# Nanobody variants against a Deinococcus RNA-binding protein

The target was an RNA-binding protein from Deinococcus.

Target sequence: MTGRARRAADTVRPAPQEERGDVQDTIDLQDFLKLRGVVETGGEAKFRVQGGEVRLNGEVETRRRKKLRRGDVVEYAGHVLKVDF

Starting nanobody, numbered sequentially along the chain: EVQLVESGGGLVQPGGSLRLSCAASGFTLSDYNVAWYRQAPGKGRELVAGITTLGAPSYADSVKGRFTISRDNAKNTLYLQMNSLRPEDTAVYYCAAIRPLYYSGSGGKDYWGQGTLVTVSS

Folding the sequences together gives this model.
């Protein structure tokens, strides 16, 4: 049965104040490759990254869970992909 | 000339074992990332297992603990040991050789074998 939509909007609570200045949005290299559609699965991302087929900021990166930040440049399969969030 | 030739496929009962071989000629297999892919009827081709030029193996979750990829550089041959086979492992299995980026700057392409059929059925 399909879900009911009438309750989704009325239970949101604002987050309490926390220290947020040190936290940056990041994405794992493997997830970025999947997000950009240049690999289909996490297993493929792992194989490609660990196989030395991916560069991060000009250097071959073999750690599939390397955290990417805004401004990082990923090269794979002839594509140059900038992290722009 | 460049060739990848798979062998070792066949009909096997659930729980059985097979060993696939992939003989490479015309190039040095250890210069490539190597992998086994499979394609079941009506499905897309999926990565089963790979081994990098640095010797790091990786596996699809569905085969971890049951399949072992290995390479014999002296024989220029890639292997896939398949244990505890299940009906869902039924597929055509393909061998592939994939150039790392530091080789592929010259525009080389991946090499594929013609496939070997594995059928797992009672």
């Amino acid at each position: 049965m399909t879900g009911r939509a009438r309750r989704a909007a009325d239970t949101v609570r604002p987050a309490p104040q926390e220290e947020r200045g040190d936290v940056q949005d990041t994405i794992d290299l493997q997830d970025f490759l999947k997000l950009r559609g240049v690999v289909e699965t996490g297993g493929e991302a792992k194989f490609r990254v660990q196989g030395g087929e991916v560069r991060l900021n000009g250097e071959v990166e073999t750690r599939r869970r390397k955290k990417l930040r805004r401004g990082d440049v990923v090269e794979y399969a002839g594509h140059v992909l900038k992290v722009d969030f | 000339e460049v060739q990848l030739v798979e062998s070792g496929g066949g009909l096997v009962q659930p729980g059985g074992s097979l060993r696939l071989s992939c003989a490479a000629s015309g190039f040095t297999l250890s210069d490539y990332n190597v992998a086994w892919y499979r394609q079941a009827p009506g499905k897309g081709r999926e990565l089963v297992a790979g081994i990098t030029t640095l010797g790091a193996p990786s596996y699809a979750d569905s085969v971890k603990g049951r399949f072992t990829i290995s390479r014999d550089n002296a024989k220029n041959t890639l292997y896939l040991q398949m244990n505890s086979l299940r009906p869902e492992d039924t597929a055509v299995y393909y061998c592939a050789a994939i150039r790392p980026l530091y080789y592929s700057g010259s525009g080389g392409k991946d090499y594929w074998g013609q496939g070997t059929l594995v059928t797992v059925s009672s």

All structures and binding outcomes below were predicted by computation, and none was measured.

## Step 1: I to L at position 98

This replacement in the binder's CDR3 raised predicted affinity, and the variant became the reference, the design on which the next step was built. The starting nanobody could not be placed reliably on the target, whereas L98 rested against target F47 and R48. Leucine branches farther from the backbone than isoleucine, which may have suited that surface.

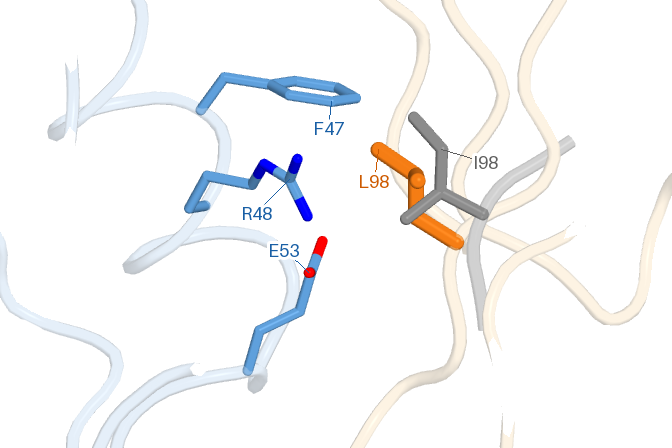
I to L at position 98 near target F47, R48 and E53, with the old side chain gray, the new one orange and target residues blue. In every panel, a dashed line is a polar contact in that particular model; only those that persist from model to model count as bonds in the text.

## Step 2: L to R at position 98, L to P at position 101, Y to I at position 102

These CDR3 replacements scored about level with the reference and were not kept. The binder shifted, and R98 traded packing on target F47 and R48 for a salt bridge to E53 and a hydrogen bond to Y76, while lying near the like-charged R48. P101 retained only its contact with target E53, and I102 lost the tyrosine's contacts with G52 and V60. The new polar bonds may have offset the losses.

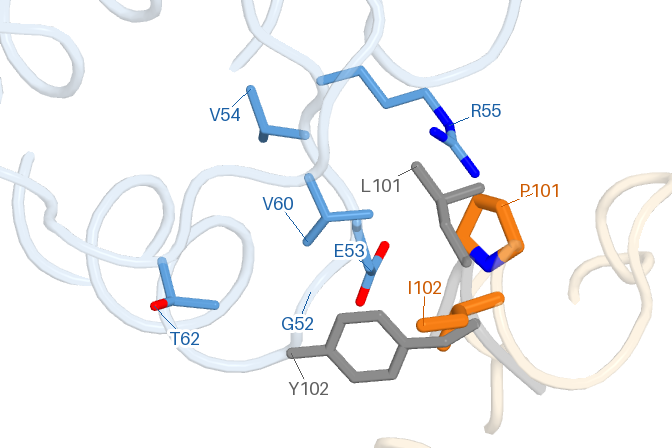
L to P at position 101 and Y to I at position 102, with target G52 to R55, V60 and T62.

## Step 3: N to F at position 33

Predicted affinity fell sharply with this CDR1 replacement. Binder N33 had hydrogen-bonded to target E53 and the backbone of G51, and the variant had no dependable binding position. A phenyl ring cannot make those bonds and was probably too bulky so near the target backbone.

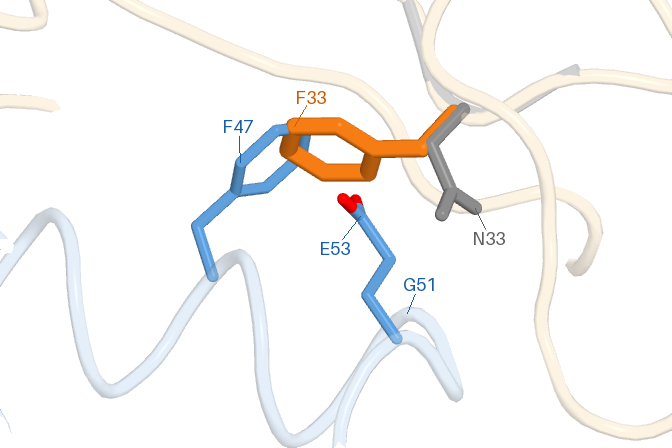
N to F at position 33, overlaid on the reference pose, with target F47, G51 and E53.

## Step 4: N to I at position 33, Y to V at position 102

The pair scored far below the reference, and its placement was uncertain. Isoleucine could not supply the hydrogen bonds of binder N33, and valine had less reach than Y102, which had touched target G52 and V60. Either could have been responsible, although the result agreed with a need for a polar residue at position 33.

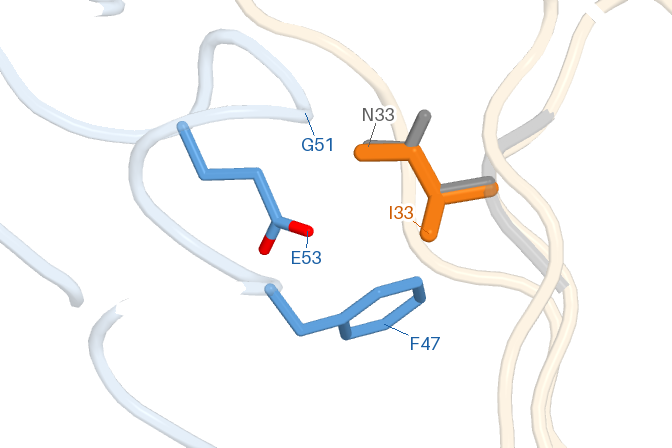
N to I at position 33, overlaid on the reference pose, with target F47, G51 and E53.

## Step 5: R to P at position 99, Y to W at position 102

This CDR3 variant was superior by the score and became the reference. The contacts did not explain why: P99, like the arginine, only grazed target E53, and W102 held no steady contact where tyrosine had met G52 and V60. Proline may have stiffened the loop, but neither replacement was tested alone.

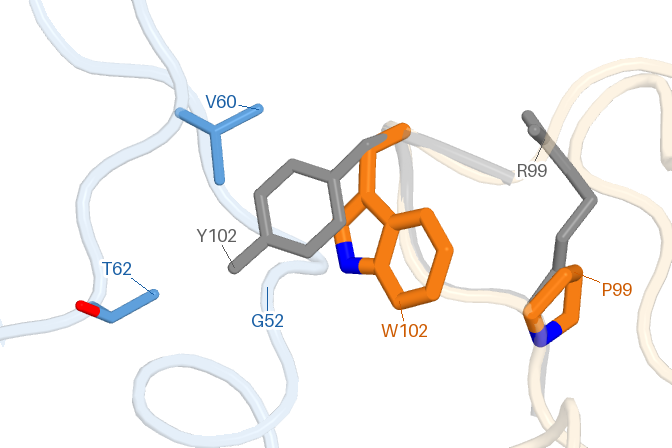
Y to W at position 102 and R to P at position 99, with target G52, V60 and T62.

## Step 6: L to F at position 29, D to E at position 110

Together these replacements were expected to help, and both were carried forward. Position 29 in CDR1 made no lasting target contact before or after. In CDR3, E110 lost the aspartate's salt bridge to target R48 and stayed near the like-charged E53. The benefit may have been indirect, since binder P57 gained a backbone hydrogen bond to target K46, and binder S58 settled against K46 and F47.

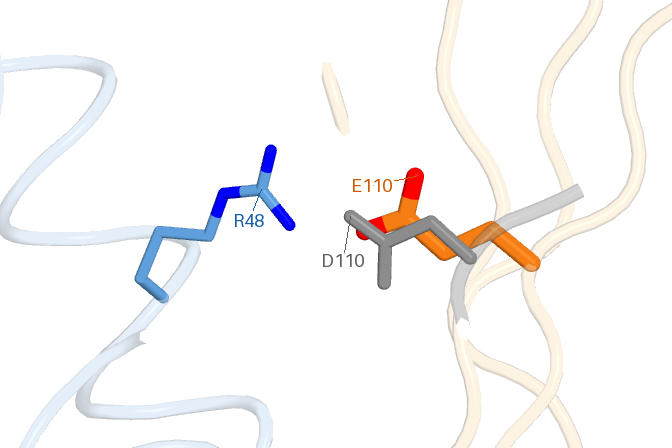
D to E at position 110, with target R48.

## Step 7: G to Y at position 50, T to Y at position 52

This CDR2 variant was far inferior by the score and could not be positioned with confidence. Binder G50 had lain at the edge of target F47, and binder T52 against F47, Q50 and G51. Two large rings probably crowded this closely approaching helix.

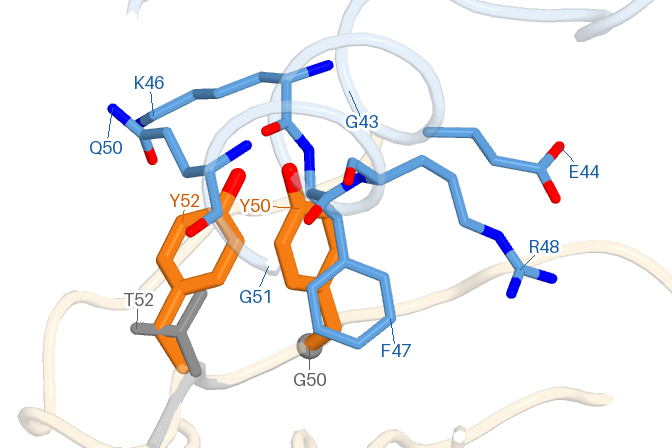
G to Y at position 50 and T to Y at position 52, overlaid on the reference pose, with target residues including F47, Q50 and G51.

## Step 8: L to P at position 101

Made alone, this replacement lowered predicted affinity steeply and left no reliable pose. Binder L101 had formed a backbone-to-backbone hydrogen bond with target G52 and covered E53, V54, R55 and V60. Proline lacks an amide hydrogen and restricts the backbone, which likely disrupted this arrangement. It had been tolerated in step 2, but with different neighbours and a shifted pose.

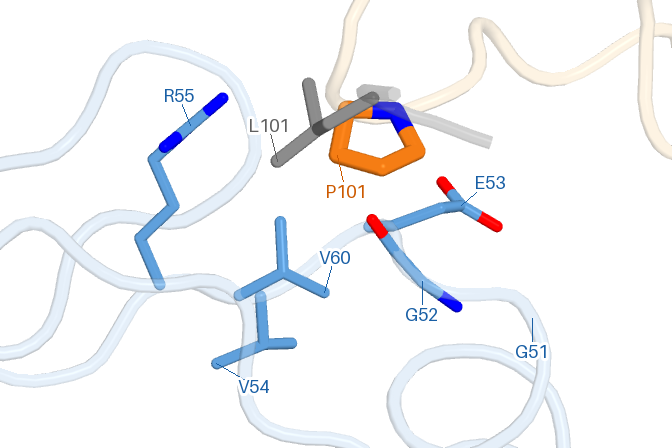
L to P at position 101, with target G51 to R55 and V60.

## Step 9: P to Q at position 57, S to W at position 58

These CDR2 replacements were expected to hurt considerably. Q57 lost the backbone hydrogen bond to target K46, while W58 kept the serine's contacts with K46 and F47 and added G43. Binder W102 reached target G51, but binder N33 left F47, and binder T52 left Q50 and G51. The bulk at position 58 may have pried those residues off the helix.

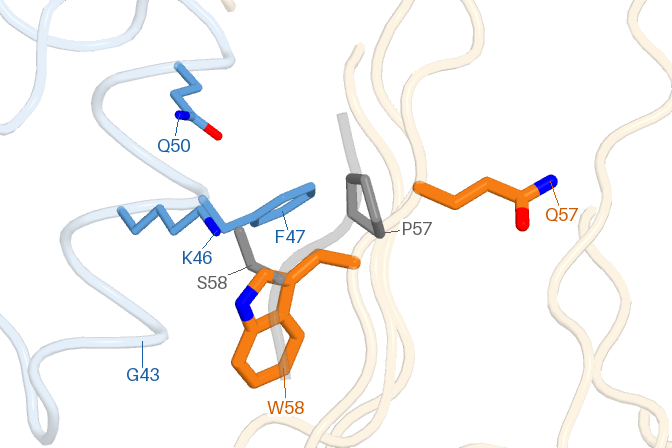
S to W at position 58 and P to Q at position 57, with target G43, K46, F47 and Q50.

## Step 10: G to I at position 50, T to L at position 52, S to Y at position 58

The variant scored far below the reference, with no trustworthy binding position. Three small CDR2 residues facing target F47 had all been enlarged. Their effects could not be separated, but the result again suggested little spare room along the helix.

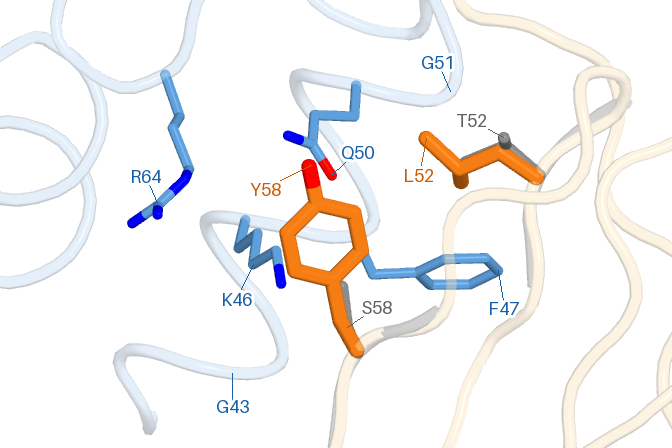
S to Y at position 58 and T to L at position 52, overlaid on the reference pose, with target residues including K46, F47, Q50 and G51.

## Step 11: L to E at position 98, L to F at position 101

A large fall in predicted affinity followed these replacements. E98 gave up packing on target F47 for a salt bridge to R48, close to the like-charged E53. F101 kept the backbone bond to target G52 and most of the packing, exchanging V60 for E75. Binder Y37 also lost a hydrogen bond to target E44. Uncovering F47 was a plausible cost, although F101 may have contributed.

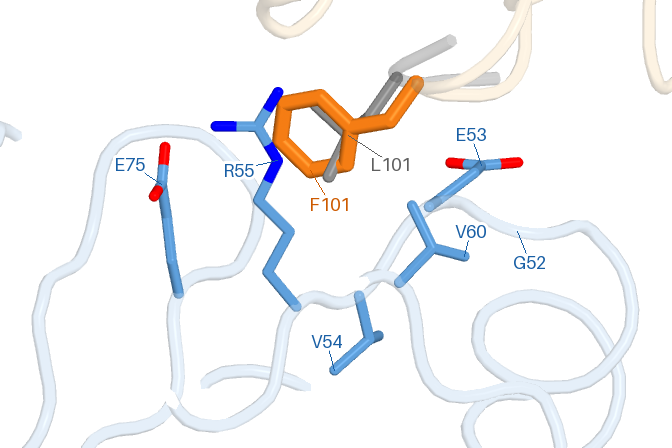
L to F at position 101, with the earlier binder overlaid on the new pose beside target G52 to R55, V60 and E75.

## Step 12: I to V at position 51

Predicted affinity was essentially unchanged, and the reference stood. Both side chains at this CDR2 position only brushed target F47, so removing one carbon probably mattered little to the interface.

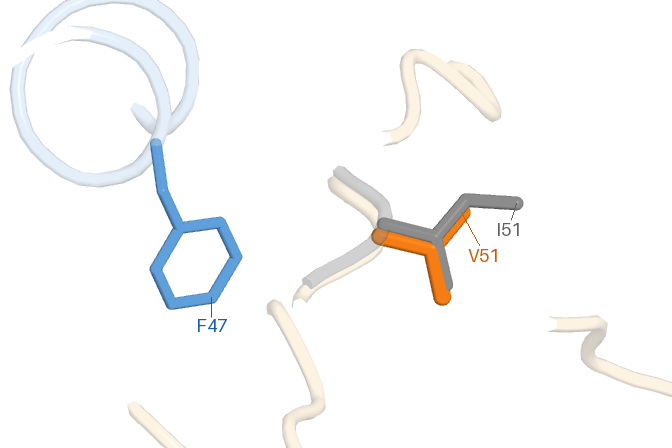
I to V at position 51, with target F47.

## Step 13: V to Y at position 34, L to Q at position 101

This variant was inferior by the score. Y34 in CDR1, like the valine, scarcely reached target F47. Q101 kept the bond to target G52 and the contact with E53, and added a backbone hydrogen bond to R55, but no longer packed against V54, R55 or V60. Binder N33 and T52 also lost contacts with the helix. A polar side chain may have been a poor substitute for leucine's hydrophobic surface.

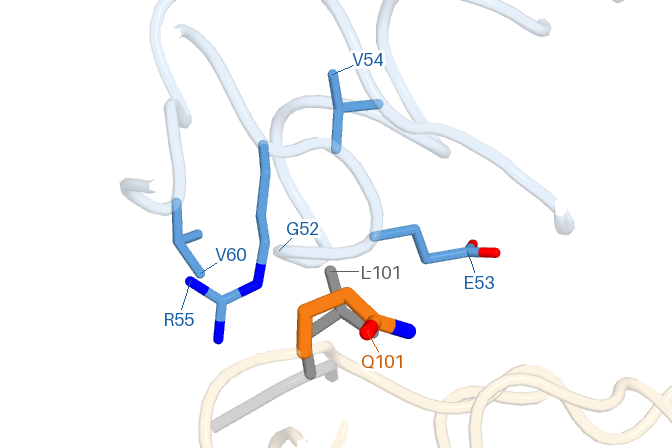
L to Q at position 101, with target G52 to R55 and V60.

## Step 14: P to S at position 100, W to Y at position 102

These replacements scored far below the reference. S100 exchanged proline's packing on target G52 for a hydrogen bond to the G51 backbone. In this reference, binder W102 lay against target G52, V60 and T62, whereas tyrosine reached only V60. Binder N33 and T52 again lost helix contacts, perhaps because a looser CDR3 seated the binder less well.

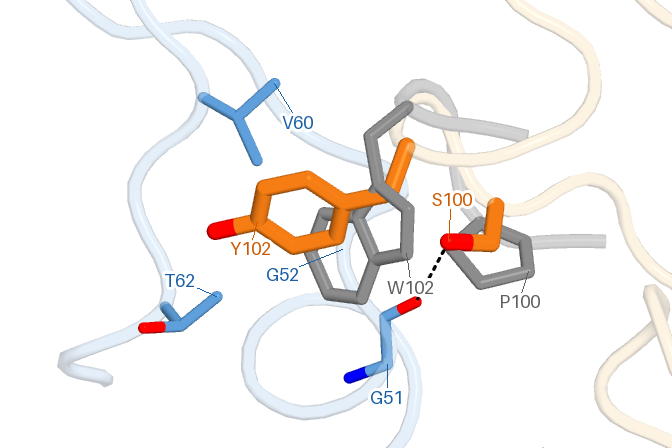
W to Y at position 102 and P to S at position 100, with target G51, G52, V60 and T62.

## Step 15: V to M at position 34, L to G at position 54, L to F at position 98

Predicted affinity rose, and all three replacements entered the reference. F98 lay against target F47 and R48, where leucine had by then touched only F47. M34 remained marginal to F47, and position 54 in CDR2 had no steady contact in either form. Binder T52 lost its packing on target F47, and binder E110 was no longer near E53. Broader aromatic packing was a plausible cause, but it was not isolated.

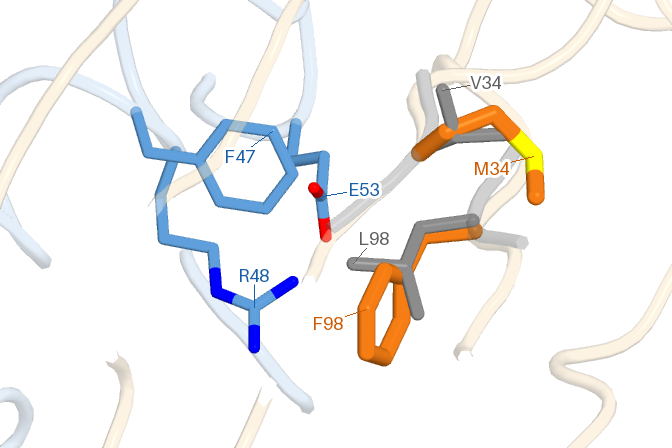
L to F at position 98 and V to M at position 34, with target F47, R48 and E53.

## Step 16: I to R at position 51, L to D at position 101

The pair was expected to hurt greatly. R51, like the isoleucine, hardly met target F47. D101 kept the backbone bond to target G52 and formed a salt bridge with R55, but stopped packing against G52, E53 and V54. Binder P100 and W102 lost packing too, although binder T52 regained F47. The charge pair apparently could not repay the loosened fit of CDR3.

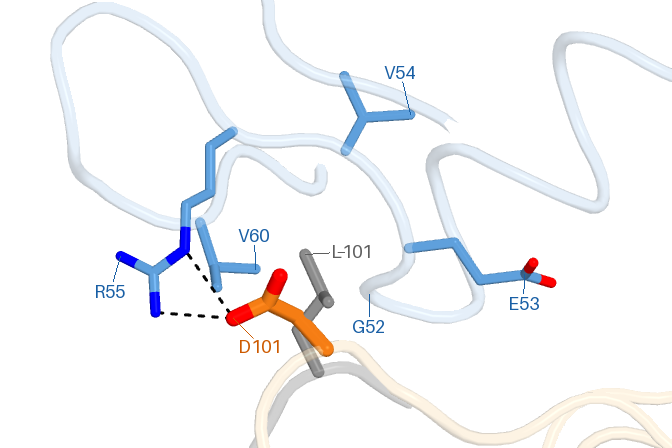
L to D at position 101, with target G52 to R55 and V60.

## Step 17: M to F at position 34, P to F at position 100

This variant was far inferior by the score, and its pose was unresolved. Binder M34 had only skimmed target F47, while P100 had sat against target G52. A ring at position 100 may have crowded that loop, or one at position 34 may have disturbed the nanobody's core.

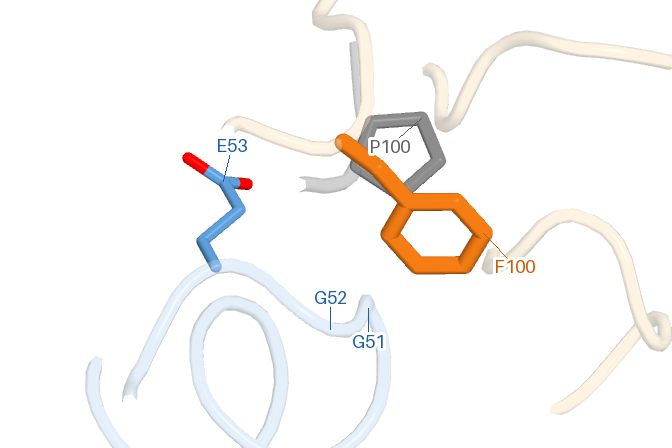
P to F at position 100, overlaid on the reference pose, with target G51, G52 and E53.

## Final design and target preferences

The best design came from step 15. It scored far above the start, had a confidently predicted interface, and carried the new residues F29, M34, G54, F98, P99, W102 and E110.

Final sequence: EVQLVESGGGLVQPGGSLRLSCAASGFTFSDYNMAWYRQAPGKGRELVAGITTGGAPSYADSVKGRFTISRDNAKNTLYLQMNSLRPEDTAVYYCAAFPPLWYSGSGGKEYWGQGTLVTVSS

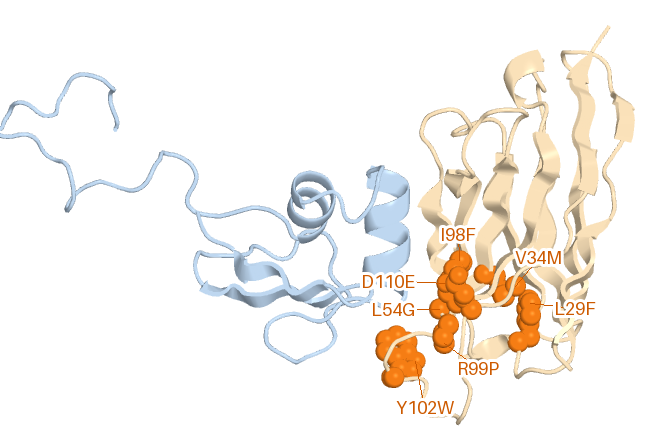
The final complex, with the target pale blue, the binder pale orange and side chains that differ from the start as orange spheres.

The predictions favored a binder that surrounded target F47 and followed the adjoining loop. Binder A35, L47 and F98 supplied hydrophobic packing around F47, with leucine or phenylalanine suiting position 98, and framework Y37 hydrogen-bonded to target R48. Small, polar N33 bonded to the backbone of target G51, while compact T52, P57 and S58 in CDR2 lay along the helix. In CDR3, the favored arrangement was proline at position 100, leucine at 101 and tryptophan at 102, with L101 both bonding to the backbone of target G52 and packing across G52 to R55 and V60.

The predictions disfavored hydrophobic residues at binder position 33 and proline alone at 101. Variants with several replacements also argued, less specifically, against added bulk at positions 50, 52 and 58, removal of P100, and polar or charged side chains at 101. No variant that traded hydrophobic packing at position 98 or 101 for a salt bridge scored above its reference.